# Substitutions in a minibinder against a clathrin heavy chain linker protein

The target is a eukaryotic clathrin heavy chain linker core motif domain-containing protein, or possibly one domain of it.

Target sequence: DFFGSLSVEDSLECLRAMLSANIRQNLQICVQVASKYHEQLTTQALTELFESFKSFEGLFYFLGSIVNFSQDPEVHFKYIQAACKTGQIKEVERICRESNCYDPERVKNFLKEAKLTDQLPLIIVCDRFDFVHDLVLYLYRNNLQKY

Starting binder sequence: SREAQLLRQLASTQRHLRRAVRELGEAQAAYRADPGSRALRQRVNDLTVLATFIRIFIIVLERRIARVRQ

A model of the two together, with the target as the first chain:
Amino acid sequence: DFFGSLSVEDSLECLRAMLSANIRQNLQICVQVASKYHEQLTTQALTELFESFKSFEGLFYFLGSIVNFSQDPEVHFKYIQAACKTGQIKEVERICRESNCYDPERVKNFLKEAKLTDQLPLIIVCDRFDFVHDLVLYLYRNNLQKY
Amino acid sequence: SREAQLLRQLASTQRHLRRAVRELGEAQAAYRADPGSRALRQRVNDLTVLATFIRIFIIVLERRIARVRQ
Repeated sequence: DFFGSLSVEDSLECLRAMLSANIRQNLQICVQVASKYHEQLTTQALTELFESFKSFEGLFYFLGSIVNFSQDPEVHFKYIQAACKTGQIKEVERICRESNCYDPERVKNFLKEAKLTDQLPLIIVCDRFDFVHDLVLYLYRNNLQKY
Repeated sequence: SREAQLLRQLASTQRHLRRAVRELGEAQAAYRADPGSRALRQRVNDLTVLATFIRIFIIVLERRIARVRQ
């Protein structure tokens, strides 16, 4: 209705204005608008919006609202990143175990560099996609003797 | 003119806000009378989001008008 009369550019400007004015108070509303109108505004533009404010919490909840319905590898990869940056390790484990839409090597390399205290996500990806050599070297170099 | 276009858009947007605020008030009253209703809770939430967004867009339009007048 009202949103149908509003251009993508105006909508994104309003979202930027909300986050600029008071990210703490406005984040939940921004996430709700993003989740509802992501097809019109595009996932790329919305991801860039949240990243420009370093709002990885906002990005986590936004992408979480669409990840189970998206086959876009970039959505799945960005969700893993946002989940890692917000300490949502159980979601990282779930996506690594269950998603068929991420590039395994890209996620493996990201997880190696993320320095998570929980090594289970990296182990899951390496076991699932047979990166045994990389896993052994990673564990040895990081003194993770029990793996 | 650019200013005239913006002033027309502002007036239209202000009318949308007045309608959204009225509907929100009605939805809030209905929800208070039936607080177990998931549908009324969702409607209150949707209207709150809409009204807030329209208020922000009004601020954006006012800034654009100010810029044109400089």

All structures and outcomes here are computed predictions, not measurements, and real binding may differ.

Round 1. The substitution R19N replaces an arginine on the binder's first helix that only grazes the target's Asp1. The variant scores about level with the starting design, which remains the running best. Asn19 has no lasting contact with the target, and the arginine's brush with Asp1 probably contributes little.

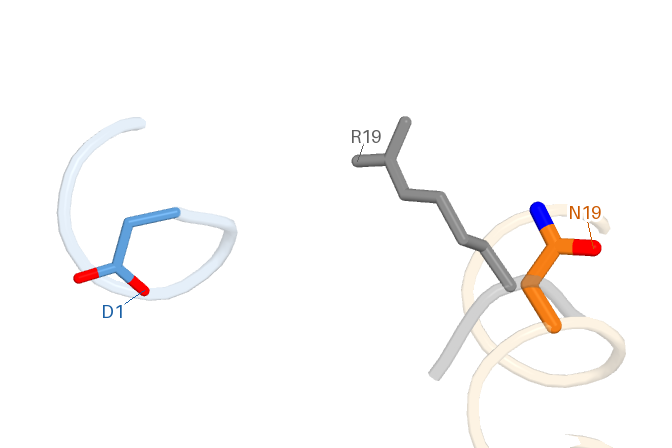
R19N near the target's Asp1, with the old side chain in gray, the new one in orange and the target residue in blue. Here and below, any dashes link polar atoms that lie close in one sampled model; the text follows the consensus of the predictions, so the two can differ.

Round 2. On the binder's second helix, Val60 rests against the target's Glu13, and V60K puts a long, positively charged side chain in its place. This design scores far below the running best. The prediction cannot place the binder with confidence, so there are no new contacts to interpret. Lysine might seem a natural partner for glutamate, but the site may need a compact nonpolar group instead.

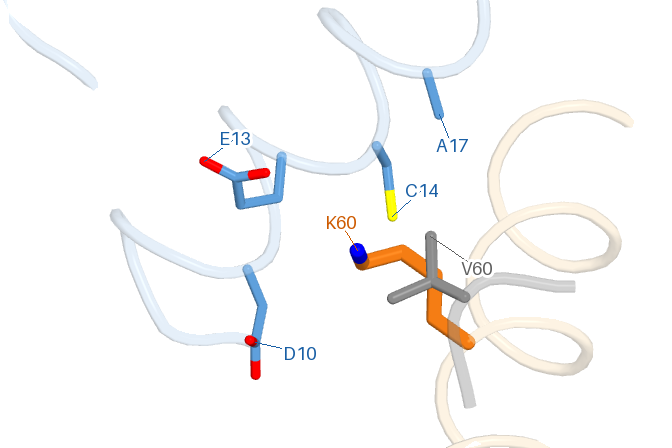
V60K with the target's Asp10, Glu13, Cys14 and Ala17.

Round 3. F53I removes a binder ring that lies among the target's Phe2, Phe3, Leu6, Ser11, Cys14, Leu15, Met18 and Val33. The result scores below the running best. Ile53 reaches only Phe2 and Phe3. Elsewhere, binder Asn45 and Val49 lose target Gln32 and binder Leu50 loses Phe3, while Val49 picks up target Ile29 and binder Ile56 picks up Ala17. Isoleucine seems to seat the helix less well in this design, though the smaller side chain need not be the cause by itself.

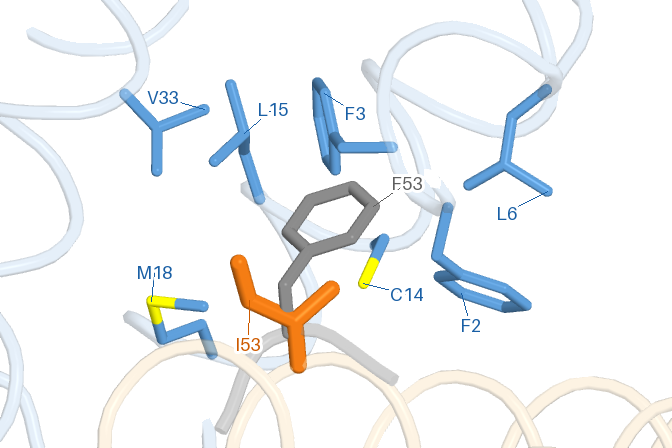
F53I among the target's Phe2, Phe3, Leu6, Cys14, Leu15, Met18 and Val33.

Round 4. The binder's Asn45 forms a hydrogen bond with the target's Gln32, and N45D turns its amide into a carboxylate of similar shape. It scores below the running best. Asp45 holds no stable contact with the target. Asparagine can both donate and accept hydrogen bonds, whereas aspartate can only accept them and is harder to draw out of water, which may explain the lost link.

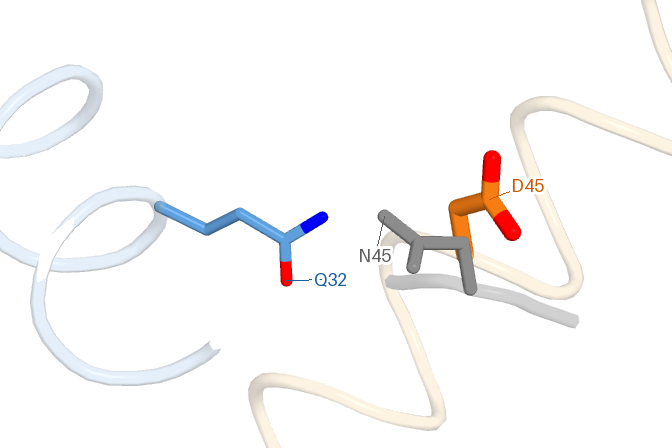
N45D beside the target's Gln32.

Round 5. V49F enlarges a binder valine that leans on the target's Gln32. The variant scores far below the running best. Phe49 touches both Ile29 and Gln32 of the target, but the hydrogen bond from binder Asn45 to Gln32 disappears. The ring is probably too bulky here, adding contact of its own while disturbing a polar interaction one helical turn away.

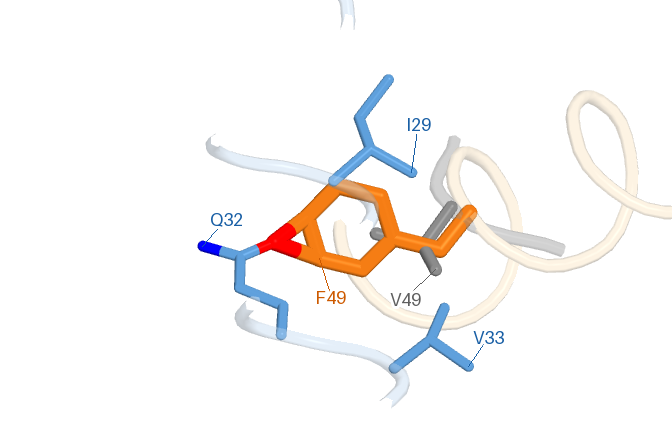
V49F with the target's Ile29, Gln32 and Val33.

Round 6. G25A adds a methyl group to a glycine on the binder's first helix that has no persistent contact with the target. The design scores about the same as the running best, and the substitution is not kept. Ala25 also stays clear of the target, although binder Val49 shifts from the target's Gln32 to Ile29. Alanine generally favors a helix more than glycine does, but no benefit is apparent here.

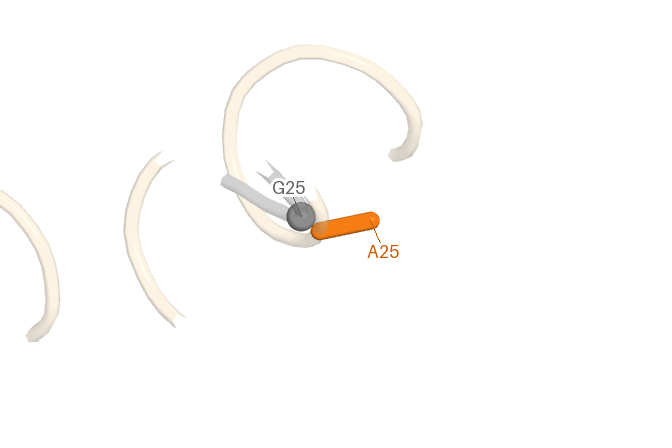
G25A, with no target residue close enough to be drawn.

Round 7. The binder's Leu50 sits against the target's Phe2 and Phe3, and L50Y exchanges it for an aromatic ring bearing a hydroxyl. This scores below the running best. Tyr50 keeps Phe2 but loses Phe3, and binder Val49 comes away from target Gln32. A branched, flexible leucine likely fits against the target's rings more readily than a flat tyrosine with a polar tip.

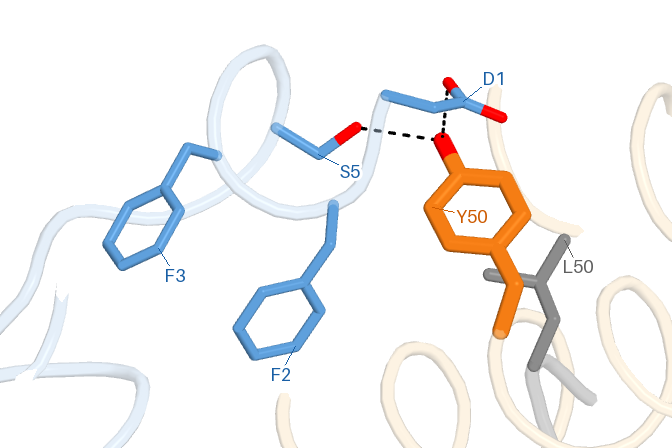
L50Y with the target's Asp1, Phe2, Phe3 and Ser5.

Round 8. I56A trims a binder isoleucine that touches the target's Cys14 and Met18 down to a methyl group. The variant scores above the running best and takes its place, so I56A is carried forward. Ala56 still meets both residues, while binder Val49 gains target Ile29 and binder Val60 gains Cys14. A plausible reading is that the smaller side chain lets the second helix settle more closely onto the target, improving the fit of other residues on the same face.

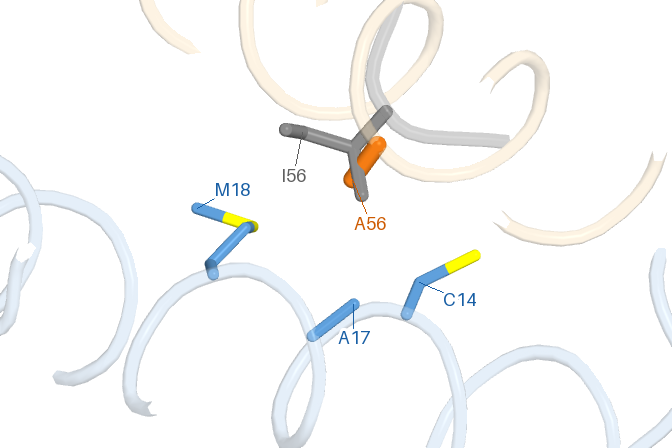
I56A facing the target's Cys14, Ala17 and Met18.

Round 9. V60A shortens the binder's Val60, which now contacts the target's Glu13 and Cys14. It scores far below the running best. Ala60 makes no consistent contact, binder Ala56 loses Cys14, and the hydrogen bond between binder Asn45 and target Gln32 is gone. Valine appears to provide support that alanine is too short to give, so a trim that helps at one position need not help on the next turn.

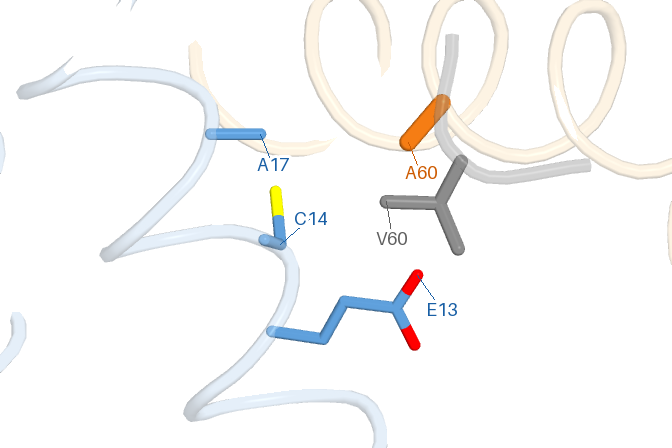
V60A with the target's Glu13, Cys14 and Ala17.

Round 10. The binder's Arg64 forms salt bridges with the target's Asp10 and Glu13, and R64Q makes this position polar but neutral. The design scores below the running best. Gln64 retains only a hydrogen bond to Asp10, and binder Ala56 slips off target Cys14. An uncharged amide is probably an incomplete substitute for a positive charge opposite these acidic residues.

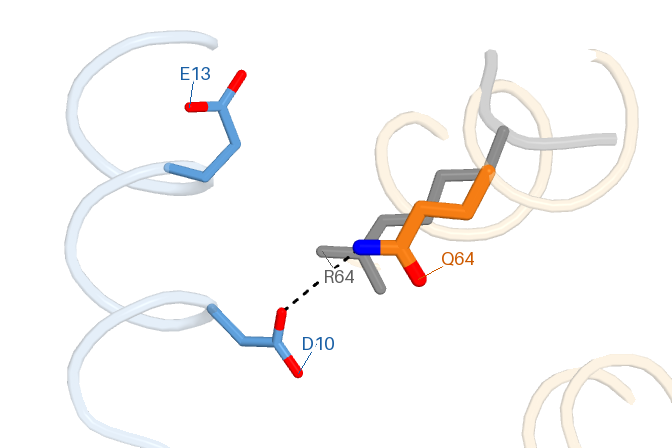
R64Q opposite the target's Asp10 and Glu13.

Round 11. F53W puts a larger ring system in place of the binder's Phe53, which at this stage touches the target's Phe2, Phe3, Leu6, Ser11, Cys14, Leu15 and Val33. The outcome is a design that scores far below the running best. Trp53 keeps Phe3, Cys14, Leu15 and Val33 and adds Met18, but gives up Phe2, Leu6 and Ser11. The indole may be too large to sit comfortably in this hydrophobic pocket, even though it still touches much of the lining.

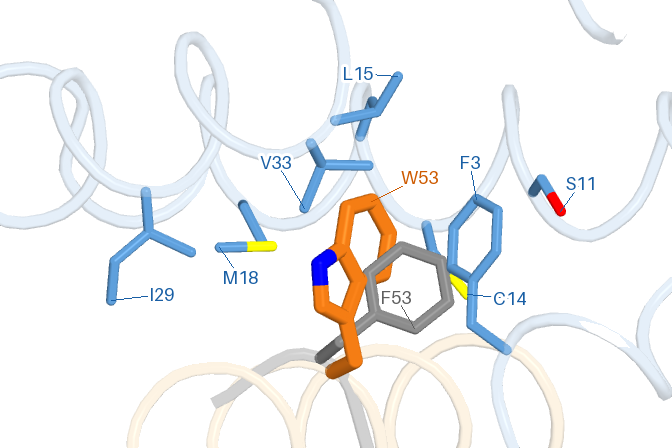
F53W among the target's Phe3, Ser11, Cys14, Leu15, Met18, Ile29 and Val33.

Round 12. The binder's Phe57 covers the target's Phe2, Leu6, Asp10 and Cys14, and F57R trades its ring for a charged side chain. The variant scores far below the running best. Arg57 stays on Leu6 and Cys14 and forms a salt bridge with Asp10, but no longer reaches Phe2. Binder Thr13 also loses Phe2, and binder Phe53 loses target Val33. The new charge pair apparently cannot make up for removing an aromatic ring from a largely nonpolar surface.

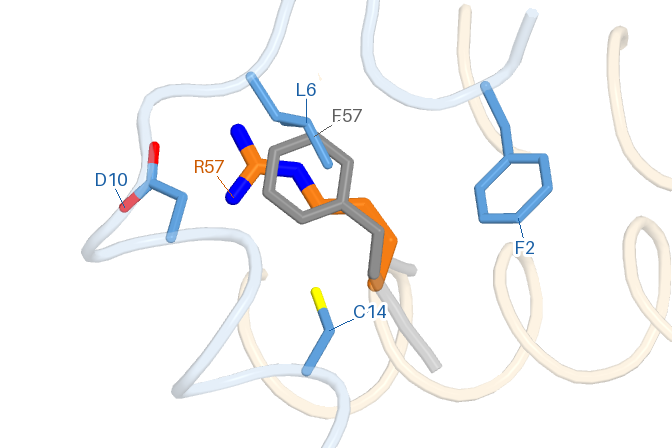
F57R with the target's Phe2, Leu6, Asp10 and Cys14.

Round 13. R64K swaps the binder arginine that pairs with the target's Asp10 and Glu13 for a lysine. This design scores above the running best and replaces it, carrying I56A/R64K forward. Lys64 preserves both salt bridges, and binder Gln9 gains a hydrogen bond to Asp10. Meanwhile, binder Phe53 loses target Ser11, and binder Ala56 and Val60 lose target Cys14. Lysine's smaller charged tip may satisfy the acidic pair while leaving room for Gln9 to approach from the first helix.

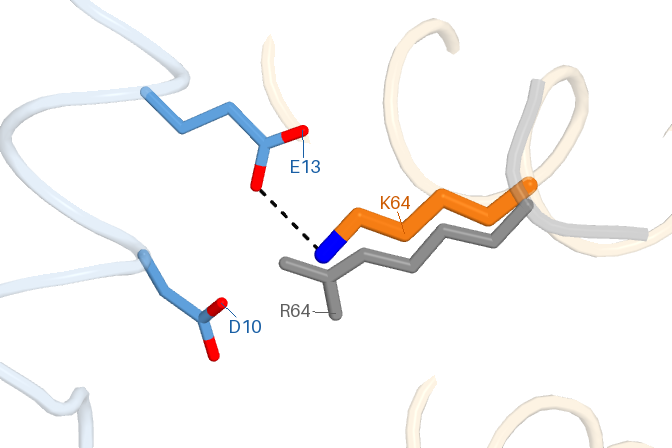
R64K opposite the target's Asp10 and Glu13.

Round 14. F57W widens the ring of the binder's Phe57, now lying against the target's Leu6, Asp10 and Cys14. It scores roughly even with the running best, which stays unchanged. Trp57 holds those contacts and extends to target Phe2, but Asp10 loses its hydrogen bond with binder Gln9 and its salt bridge with binder Lys64. The position seems to accept a larger aromatic residue, with the extra packing perhaps offset by the polar losses.

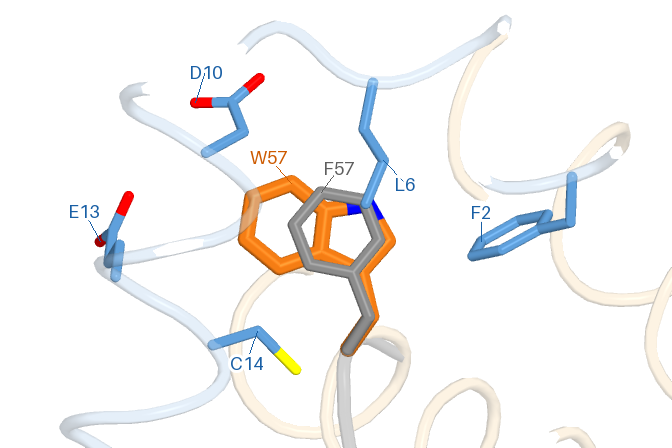
F57W with the target's Phe2, Leu6, Asp10, Glu13 and Cys14.

Round 15. With V60F, an aromatic ring replaces the binder valine that rests on the target's Glu13. The result scores far below the running best. Phe60 spreads over target Asp10, Glu13 and Cys14, binder Asp46 forms a salt bridge with target Lys36, and binder Phe57 reaches Phe2. However, the binder's Gln9 and Asn45 lose their hydrogen bonds, and its Phe53 loses target Leu6. Changes this far along the helix suggest that the ring wedges the binder out of position. Together with the lysine and alanine variants, this points to a narrow preference for something of valine's size.

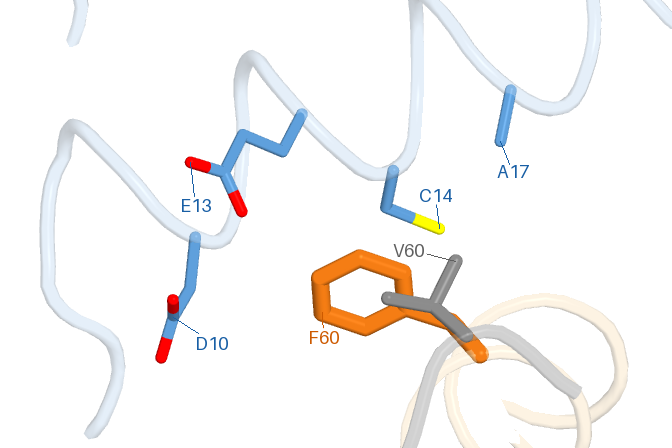
V60F with the target's Asp10, Glu13, Cys14 and Ala17.

Round 16. The binder's Lys64 bridges the target's Asp10 and Glu13, and K64M substitutes an uncharged chain of similar length. The variant scores far below the running best. Met64 finds no stable partner, and the binder moves on the target. In the new pose, binder His16 forms a hydrogen bond with target Ser5 and binder Asp46 pairs with target Lys36, while the binder's Gln9 and Asn45 lose their hydrogen bonds and its Val49 leaves target Ile29. The positive charge likely anchors this end of the helix, and methionine cannot even offer the hydrogen bond that glutamine makes.

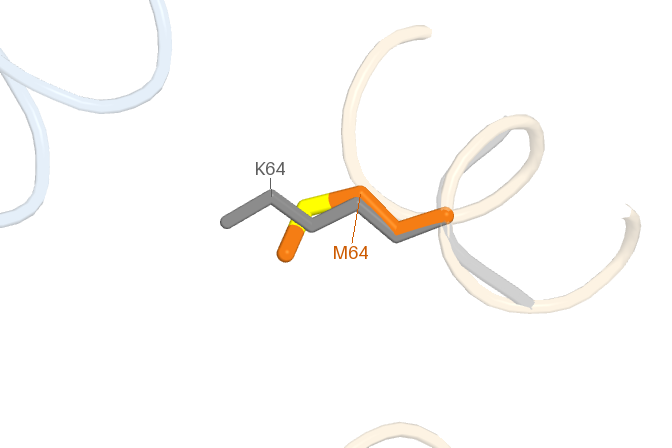
K64M, with the old binder laid onto the new pose and no target residue near enough to be drawn.

Round 17. T13P places a proline in the binder's first helix, where Thr13 touches the target's Phe2. It scores far below the running best. Pro13 still touches Phe2, and binder Phe57 gains that contact as binder Leu50 loses it. The target's Asp10 also loses its links to binder Gln9 and Lys64. Proline lacks the backbone amide hydrogen that a helix relies on, so a distorted first helix is a likely cause.

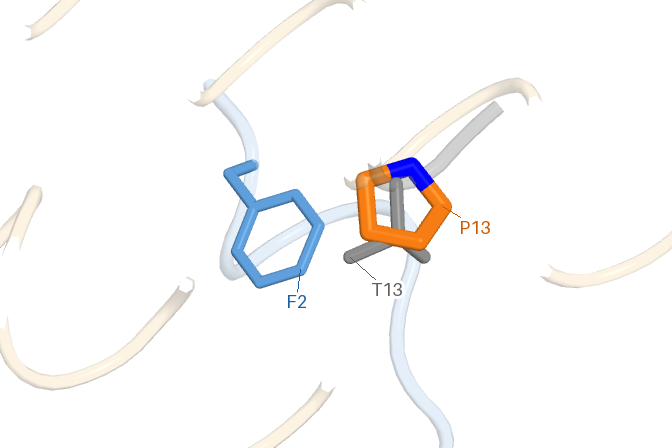
T13P beside the target's Phe2.

Round 18. F53T puts a small, partly polar residue where the binder's Phe53 meets the target's Phe2, Phe3, Leu6, Cys14, Leu15, Met18 and Val33. The design scores about level with the running best and is not adopted. Thr53 touches only Phe2, Phe3 and Met18, while the binder's Thr52, Ala56 and Phe57 gain the target's Met18, Cys14 and Phe2, respectively. The hydrogen bonds from binder Gln9 and Asn45 are lost, as is the contact of binder Thr13 with Phe2. Neighbors may compensate for the missing ring, but the contacts do not really explain the result. Isoleucine was tried here before I56A/R64K was in place, so the two variants are not directly comparable.

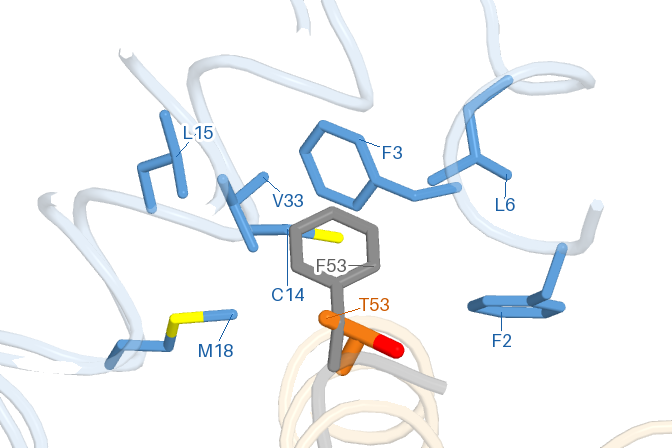
F53T among the target's Phe2, Phe3, Leu6, Cys14, Leu15, Met18 and Val33.

The best design overall carries I56A/R64K. It scores far above the starting design, and its interface is predicted with confidence.

Final binder sequence: SREAQLLRQLASTQRHLRRAVRELGEAQAAYRADPGSRALRQRVNDLTVLATFIRAFIIVLERKIARVRQ

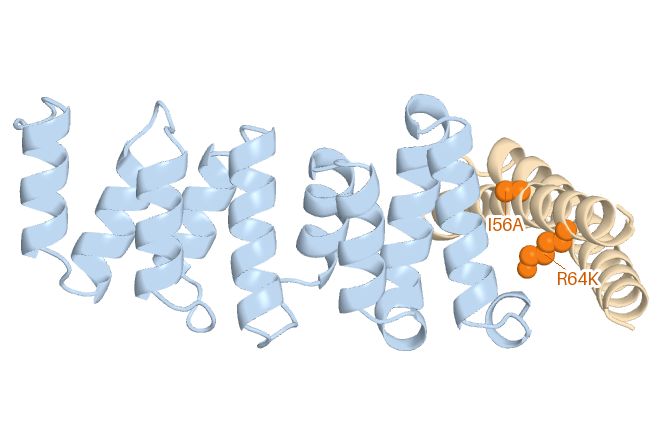
The whole final complex, with the target in pale blue, the binder in pale orange and the side chains changed by I56A/R64K as orange spheres.

Against this target, the predictions favor a binder whose second helix lays a closely fitted nonpolar face over the target's Phe2, Phe3, Leu6, Cys14 and Met18. The binder's Leu50, Phe53 and Phe57 form the center of that face. Position 50 prefers leucine to tyrosine, and position 57 accepts phenylalanine or tryptophan but not arginine. At position 53, phenylalanine makes the broadest contact and fares better than isoleucine or tryptophan, although threonine roughly matches it once I56A/R64K is present. Around this center, size matters: alanine is favored over isoleucine at 56, valine over phenylalanine at 49, and valine over alanine, phenylalanine and lysine at 60.

The predictions also favor a polar anchor at each end of the face. Binder position 64 calls for a positive charge, preferably lysine, opposite the target's Asp10 and Glu13, and position 45 prefers asparagine to aspartate opposite the target's Gln32. The first helix, which brings binder Gln9 to target Asp10 and binder Thr13 and His16 to target Phe2, is best kept free of proline. The main changes to avoid are removing the charge at 64, introducing one at 57 or 60, and adding bulk at 49, 53 or 60, even when the larger side chain makes new contacts.